# Designing a minibinder for the endonuclease VapC

The target is the tRNA(fMet)-specific endonuclease VapC from Methanobacteriaceae.

Target sequence: MIFIDTGFIVGLVDSNDQWHNHAASLVSKINNEKRVICNAVIIESLNTIGKRLGSEAIKQLYINLKENFIIYNENRALYDKAVSTQIKYGGKLSLADSIIIEIMKELNITKIVSFDHHFDNKEKIVRIAH

Starting minibinder: MKLTKSQRKVYSELDGEDQELFLELAKMPLLAINATIVYRRLFGEKASGNGPAARKRKKKIFRKFLRKEVKENRAYLAAQ

Structure prediction before any mutation:
Amino acid sequence: MIFIDTGFIVGLVDSNDQWHNHAASLVSKINNEKRVICNAVIIESLNTIGKRLGSEAIKQLYINLKENFIIYNENRALYDKAVSTQIKYGGKLSLADSIIIEIMKELNITKIVSFDHHFDNKEKIVRIAH
Amino acid sequence: MKLTKSQRKVYSELDGEDQELFLELAKMPLLAINATIVYRRLFGEKASGNGPAARKRKKKIFRKFLRKEVKENRAYLAAQ
């Protein structure tokens, strides 16, 4: 199993994104993996793509996220852990990044596809960006 | 065939070179996600320009997009 963050999704979907070619190059490495996202990733992806590409892109991206990814539904207990993690790191991690870390711990996922350096040297996480 | 439901619907609406290029991208379904979004933005229910000239222009735009995506991903697609 591998976790997928917002930067990969946005980079894959928006051909003008600075990460588009990087995201496309990573597909061959993850195409046969069980790919996990969470509601925080969906929220960020739809907000970003909606602002850039408009309402039809929101509709189509949401359909494609459900078709191509396993969606973890974070509950209150996971949020409580994520807030504690965010506090542990002095508020330097976003809540979304802290949620991702706690889901990865719960599911024993060690690999994340991300262009966000904040995952480097965190919680036994290996970041895949190339 | 490994097309997702959304990709199958777009594929069935395409013809000729556009259909062939789309299928090439869809060898890895994650690569075809962007193409389905671009297609629906051009030809979807809210799209402007349904006259013959506008439709021809949109088709040219979409084909140029598909050719670019296949070219930029050629090595990865060939490995599939």
């Amino acid at each position: 199993m591998i976790f997928i963050d917002t930067g990969f999704i946005v980079g894959l979907v928006d051909s003008n994104d600075q990460w588009h070619n990087h995201a496309a190059s990573l597909v061959s490495k993850i195409n046969n993996e069980k790919r996990v996202i969470c509601n925080a990733v969906i929220i960020e992806s739809l907000n970003t793509i909606g602002k850039r590409l408009g309402s039809e892109a929101i509709k189509q991206l949401y359909i494609n996220l459900k078709e191509n990814f396993i969606i973890y539904n974070e509950n209150r207990a996971l949020y409580d852990k994520a807030v504690s993690t965010q506090i542990k790191y002095g508020g330097k991690l976003s809540l979304a990044d802290s949620i991702i870390i706690e889901i990865m711990k719960e599911l024993n996922i060690t690999k994340i596809v991300s262009f966000d350096h904040h995952f480097d040297n965190k919680e036994k996480i290996v970041r895949i960006a190339h | 065939m490994k097309l997702t439901k959304s990709q199958r619907k777009v594929y069935s609406e395409l013809d000729g070179e556009d259909q062939e290029l789309f299928l090439e991208l869809a060898k890895m379904p994650l690569l075809a996600i962007n193409a389905t979004i671009v297609y629906r933005r051009l030809f979807g229910e809210k799209a402007s320009g349904n006259g013959p000239a506008a439709r021809k222009r949109k088709k040219k735009i979409f084909r140029k997009f598909l050719r670019k995506e296949v070219k930029e991903n050629r090595a990865y697609l060939a490995a599939q």

All structures and binding effects here are computed predictions that only experiments could confirm.

## The binder's third helix

What does L30F do to the starting design?

Result: The mutant scores below the start. The binder's L30 nestles among the target's V27, I30, R35, N68 and F69, and with phenylalanine there, no reliable binding mode emerges. The ring is hydrophobic too, but may be too broad for this pocket.

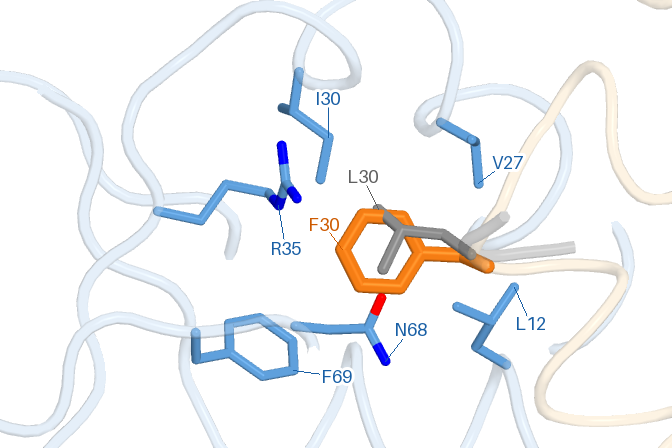
L30F beside the target's V27, I30, R35 and F69, with the old side chain gray, the new one orange and target residues blue. In every panel, a dashed line is a polar contact in that particular model; some don't hold up in repeat predictions, and the text doesn't count them.

How does I37A fare?

Result: It is predicted to bind far worse. The binder's I37 rests against the target's V13, A57, Q60 and L61, while the alanine mutant cannot be placed with confidence. A lone methyl group probably leaves this largely nonpolar patch uncovered.

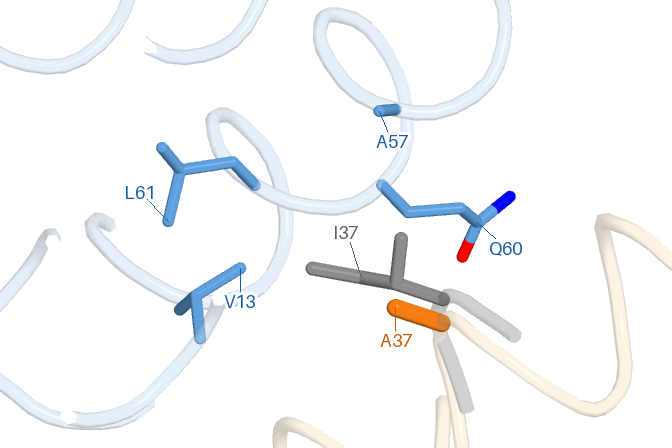
I37A with the target's V13, A57, Q60 and L61.

What about an acidic side chain, with L30E?

Result: This mutant comes out far behind in the prediction, and its position on the target is uncertain. The target's R35 could in principle pair with glutamate, but burying a charge beside its V27, I30 and F69 likely costs too much.

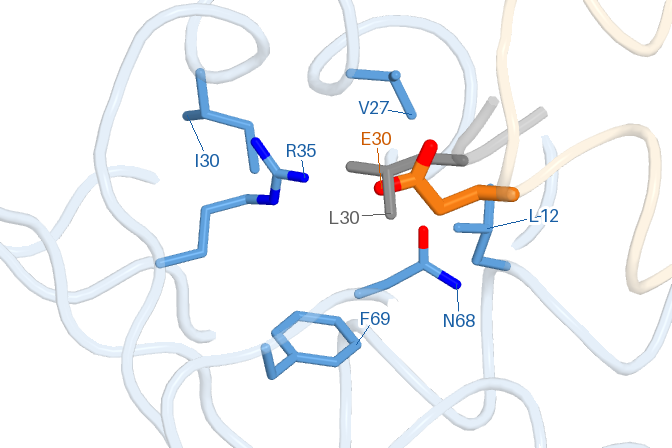
L30E among the target's V27, I30, R35 and F69.

And the opposite charge, L30K?

Result: It scores far below the current lead, again without a dependable docking. With both charges disfavored, the pocket's oily character seems to matter most, and lysine may also repel the target's R35.

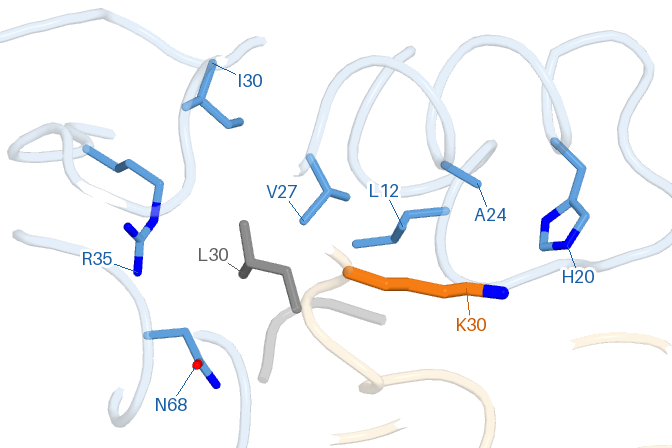
L30K laid onto the earlier design's pose, near the target's V27, I30 and R35.

How does lysine do one turn along, in I33K?

Result: Predicted binding is much worse. The binder's I33 lies against the target's N64 and N68, and the mutant has no trustworthy placement. Those neighbors are polar, but the spot may be too enclosed for a long, charged side chain.

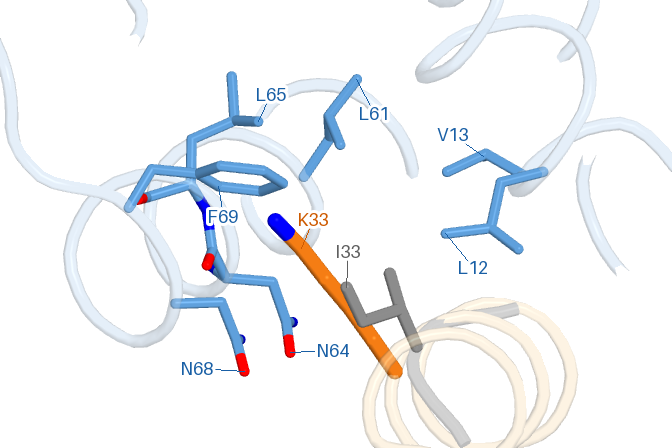
I33K laid onto the earlier design's pose, near the target's N64 and N68.

What happens with N34F?

Result: The mutant scores about level with the current lead. The binder's N34 touches the target's V13 and hydrogen-bonds to its backbone. Phenylalanine gives up that bond but spreads across L12, V13 and H20, so the added surface plausibly offsets the loss.

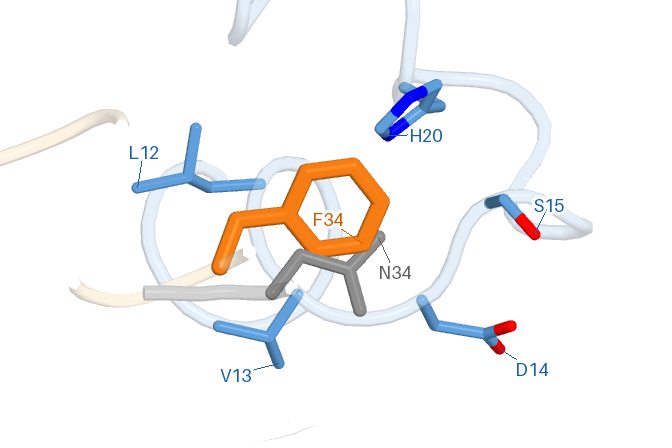
N34F beside the target's L12, V13 and H20.

What does the tyrosine of L30Y do?

Result: It falls far behind in the prediction, and no convincing complex replaces leucine's fit. Tyrosine has the bulk of phenylalanine plus a hydroxyl, which may go unpaired in the pocket.

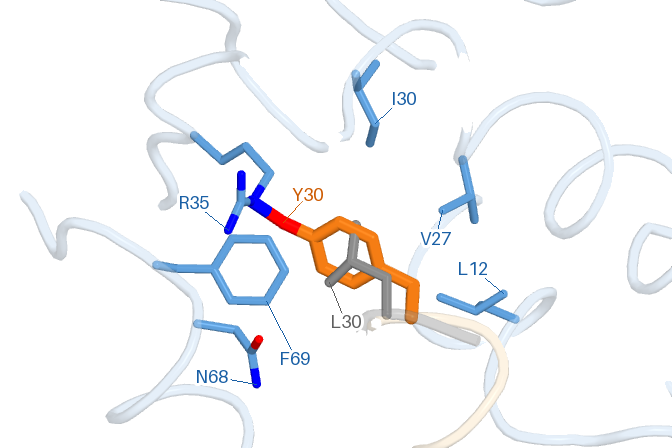
L30Y with the target's V27, I30, R35 and F69.

## The flanking first and fourth helices

How does E72N, in helix 4, compare?

Result: Predicted binding is essentially unchanged. The binder's E72 only grazes the target's N21, and asparagine makes no lasting contact, so there seems little to lose here.

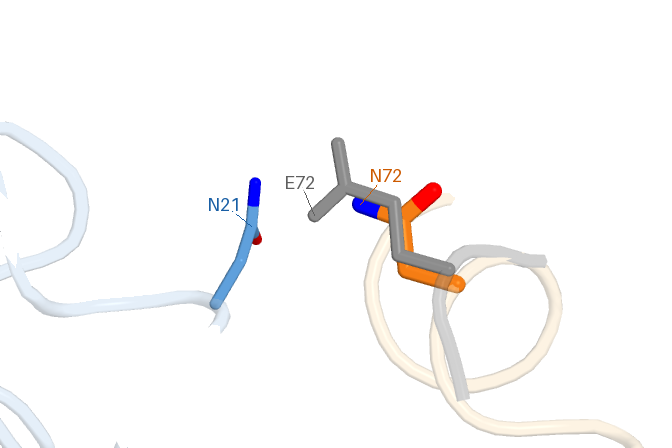
E72N near the target's N21.

What about S6R, in helix 1?

Result: The mutant scores below the current lead. The binder's S6 hydrogen-bonds to the target's E67 through both backbone and side chain. Arginine might seem a natural partner for glutamate, but it loses those bonds and leans on the target's I63 instead. Serine's short reach probably suits this close approach.

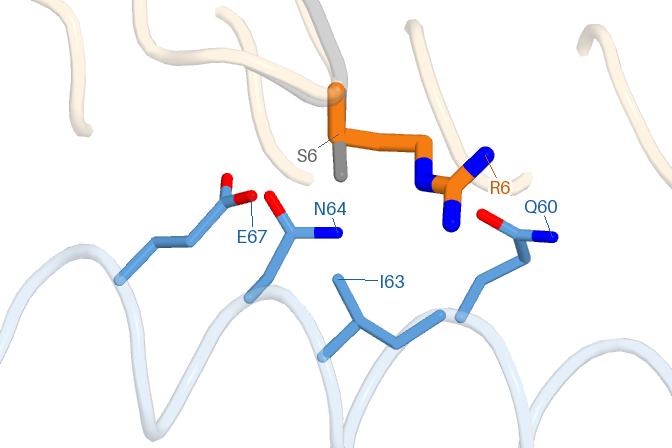
S6R with the target's I63 and E67.

## Along helices 3 and 4

What follows from R41I, late in helix 3?

Result: This mutant comes out ahead in the prediction and becomes the current lead. The binder's R41 contacts the target's L53 and E56 and hydrogen-bonds to the L53 backbone, whereas isoleucine keeps only the E56 contact. The contacts do not explain the gain, though a compact side chain may be cheaper to hold in place than flexible arginine.

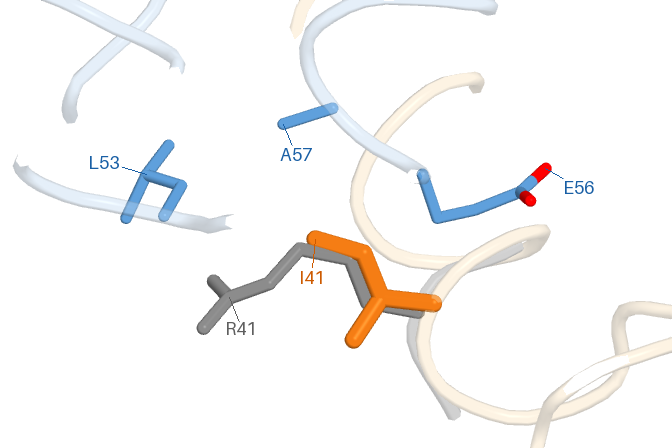
R41I beside the target's L53, E56 and A57.

With R41I carried forward, what does E72T do?

Result: It scores about the same as the current lead. Threonine, like glutamate, just brushes the target's N21. Elsewhere, the binder's N34 loses its bond to the target's V13 backbone, at no evident net cost.

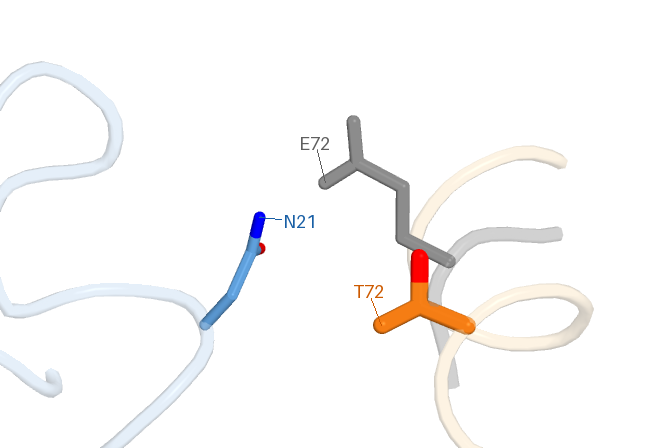
E72T near the target's N21.

How does I37A fare alongside I41?

Result: It is again predicted to bind far worse, with no settled placement. The new isoleucine a turn away apparently cannot stand in for I37 against the target's V13, A57, Q60 and L61.

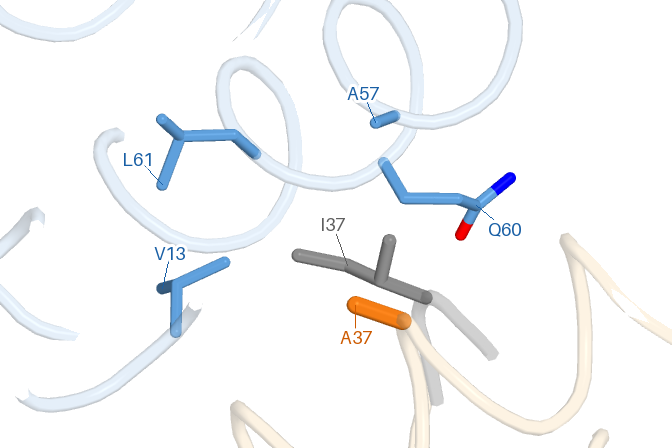
I37A in the R41I design, with the target's V13, A57, Q60 and L61.

What about leucine's isomer, in L30I?

Result: The mutant scores far below the current lead. Isoleucine still meets the target's V27, I30 and R35, but trades N68 and F69 for F8 and L12. Since it matches leucine in size and greasiness, the pocket appears to select for shape too, and branching next to the backbone may seat the helix differently.

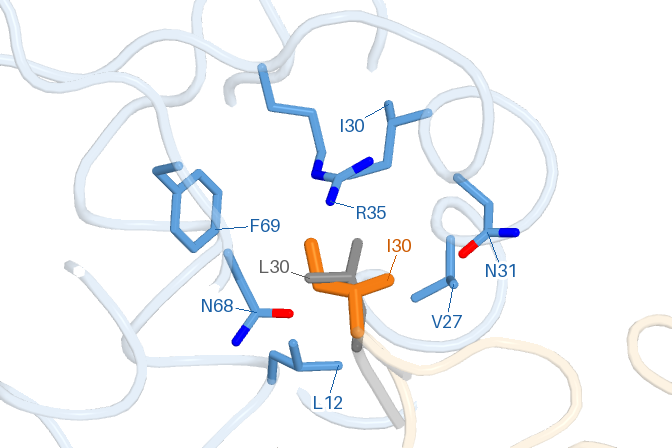
L30I among the target's L12, V27, I30, R35, N68 and F69.

What happens when Y76F removes a hydroxyl from helix 4?

Result: The prediction hardly moves. In the current lead, Y76 lies against the target's S25, and phenylalanine touches both S25 and S28. The hydroxyl seems to contribute little.

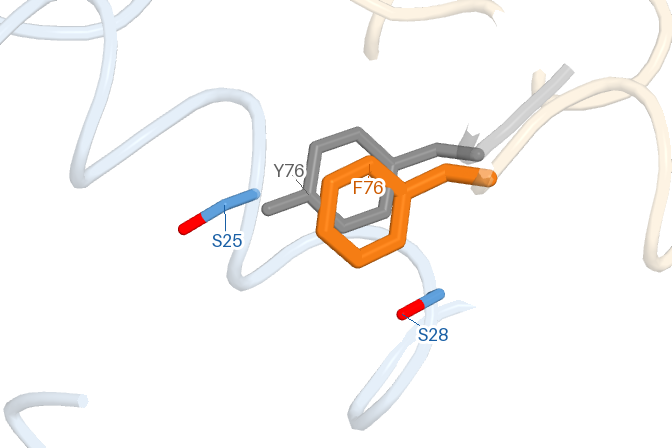
Y76F beside the target's S25 and S28.

How does L31I, back in helix 3, compare?

Result: It comes out behind in the prediction. Both side chains contact the target's A24 and V27, but other contacts shift. The binder's L30 loses the target's N68, its Y76 loses S25, and its N34 bonds to the backbone of L12 instead of V13. The different branching may nudge the whole binder out of position.

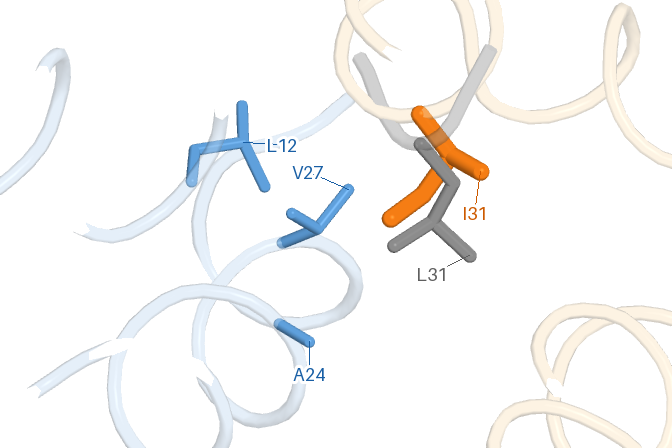
L31I with the target's L12, A24 and V27.

What does one more methylene do, in N34Q?

Result: The mutant is predicted to bind better and takes over as the current lead. Glutamine keeps asparagine's contact and backbone hydrogen bond with the target's V13, and adds a bond to S15 in the adjoining loop. The longer amide seems to gain a partner without the sacrifice that phenylalanine makes.

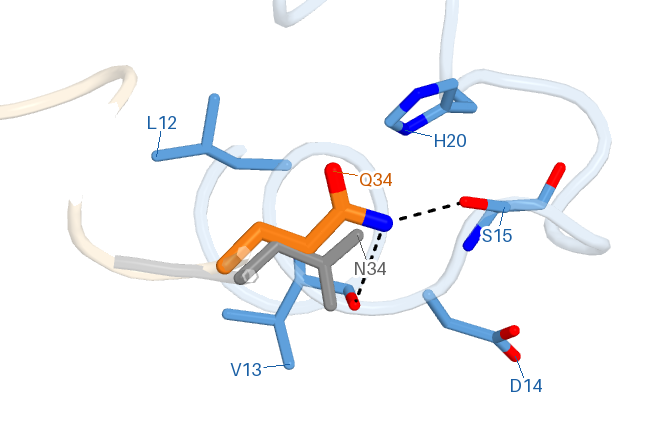
N34Q beside the target's V13 and S15.

With R41I+N34Q in place, what about P29E at the start of helix 3?

Result: It scores far below the current lead. The binder's P29 only skims the target's N31 and N68. Glutamate forms a salt bridge with the target's R35, and the backbones of binder residues 29 and 30 bond to N31. However, the binder's L30 loses the target's N68, its L31 loses A24, and its E69 no longer bonds to H20. Proline may hold the helix start in a shape that matters more than the new polar bonds.

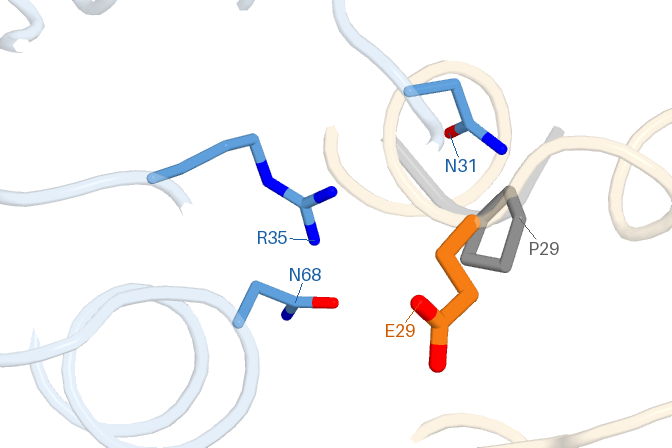
P29E with the target's N31, R35 and N68.

And what does Y76R do in helix 4?

Result: It scores above the current lead and is kept. Tyrosine here rests on the target's S25 and S28, while arginine lies along A24 and S25 and hydrogen-bonds to N21. The binder's E69 also gains a bond to the target's S15, and its Q80 one to S28. Arginine's long stem and polar tip probably suit this polar surface better than either aromatic ring.

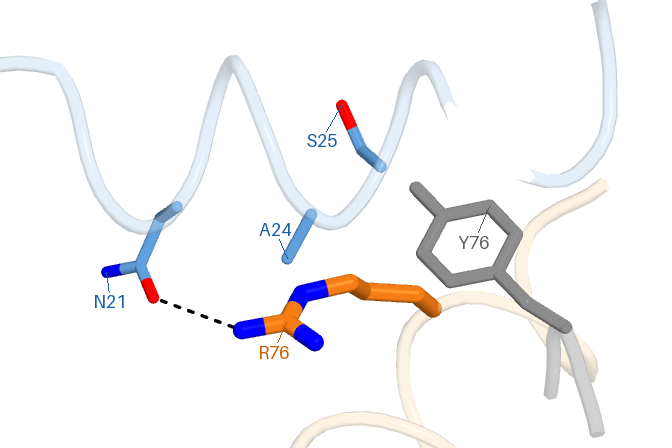
Y76R with the target's N21, A24 and S25, the old binder laid onto the new pose.

## The whole interface

The best design overall is N34Q+R41I+Y76R, which has a confidently modelled interface and is predicted to bind far better than the start.

Final minibinder: MKLTKSQRKVYSELDGEDQELFLELAKMPLLAIQATIVYRILFGEKASGNGPAARKRKKKIFRKFLRKEVKENRARLAAQ

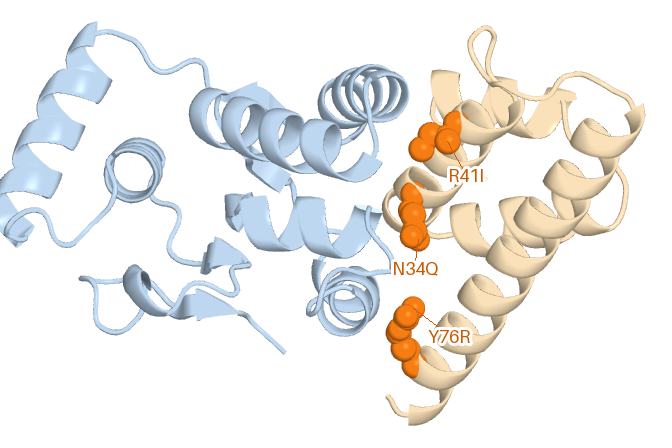
The final complex, with the target pale blue, the binder pale orange and the side chains that differ from the start as orange spheres.

The predictions favor a closely fitted hydrophobic face on the binder's third helix. Position 30 wants leucine, in the pocket around the target's V27, I30 and F69. Isoleucine at 37 covers the target's V13, A57 and L61, with leucine at 31 and isoleucine at 33 supporting the fit. At 41, isoleucine is preferred to arginine.

Around that core, the predictions favor polar side chains with the right reach: serine at 6 for the target's E67, glutamine at 34 for its V13 backbone and S15, and arginine at 76 for its N21. Binder position 72 tolerates each polar residue tried.

The edits to avoid are rings, charges or isoleucine at binder position 30, isoleucine at 31, lysine at 33, alanine at 37 and arginine at 6. Proline is best kept at 29, where even a new salt bridge comes with much worse predicted binding.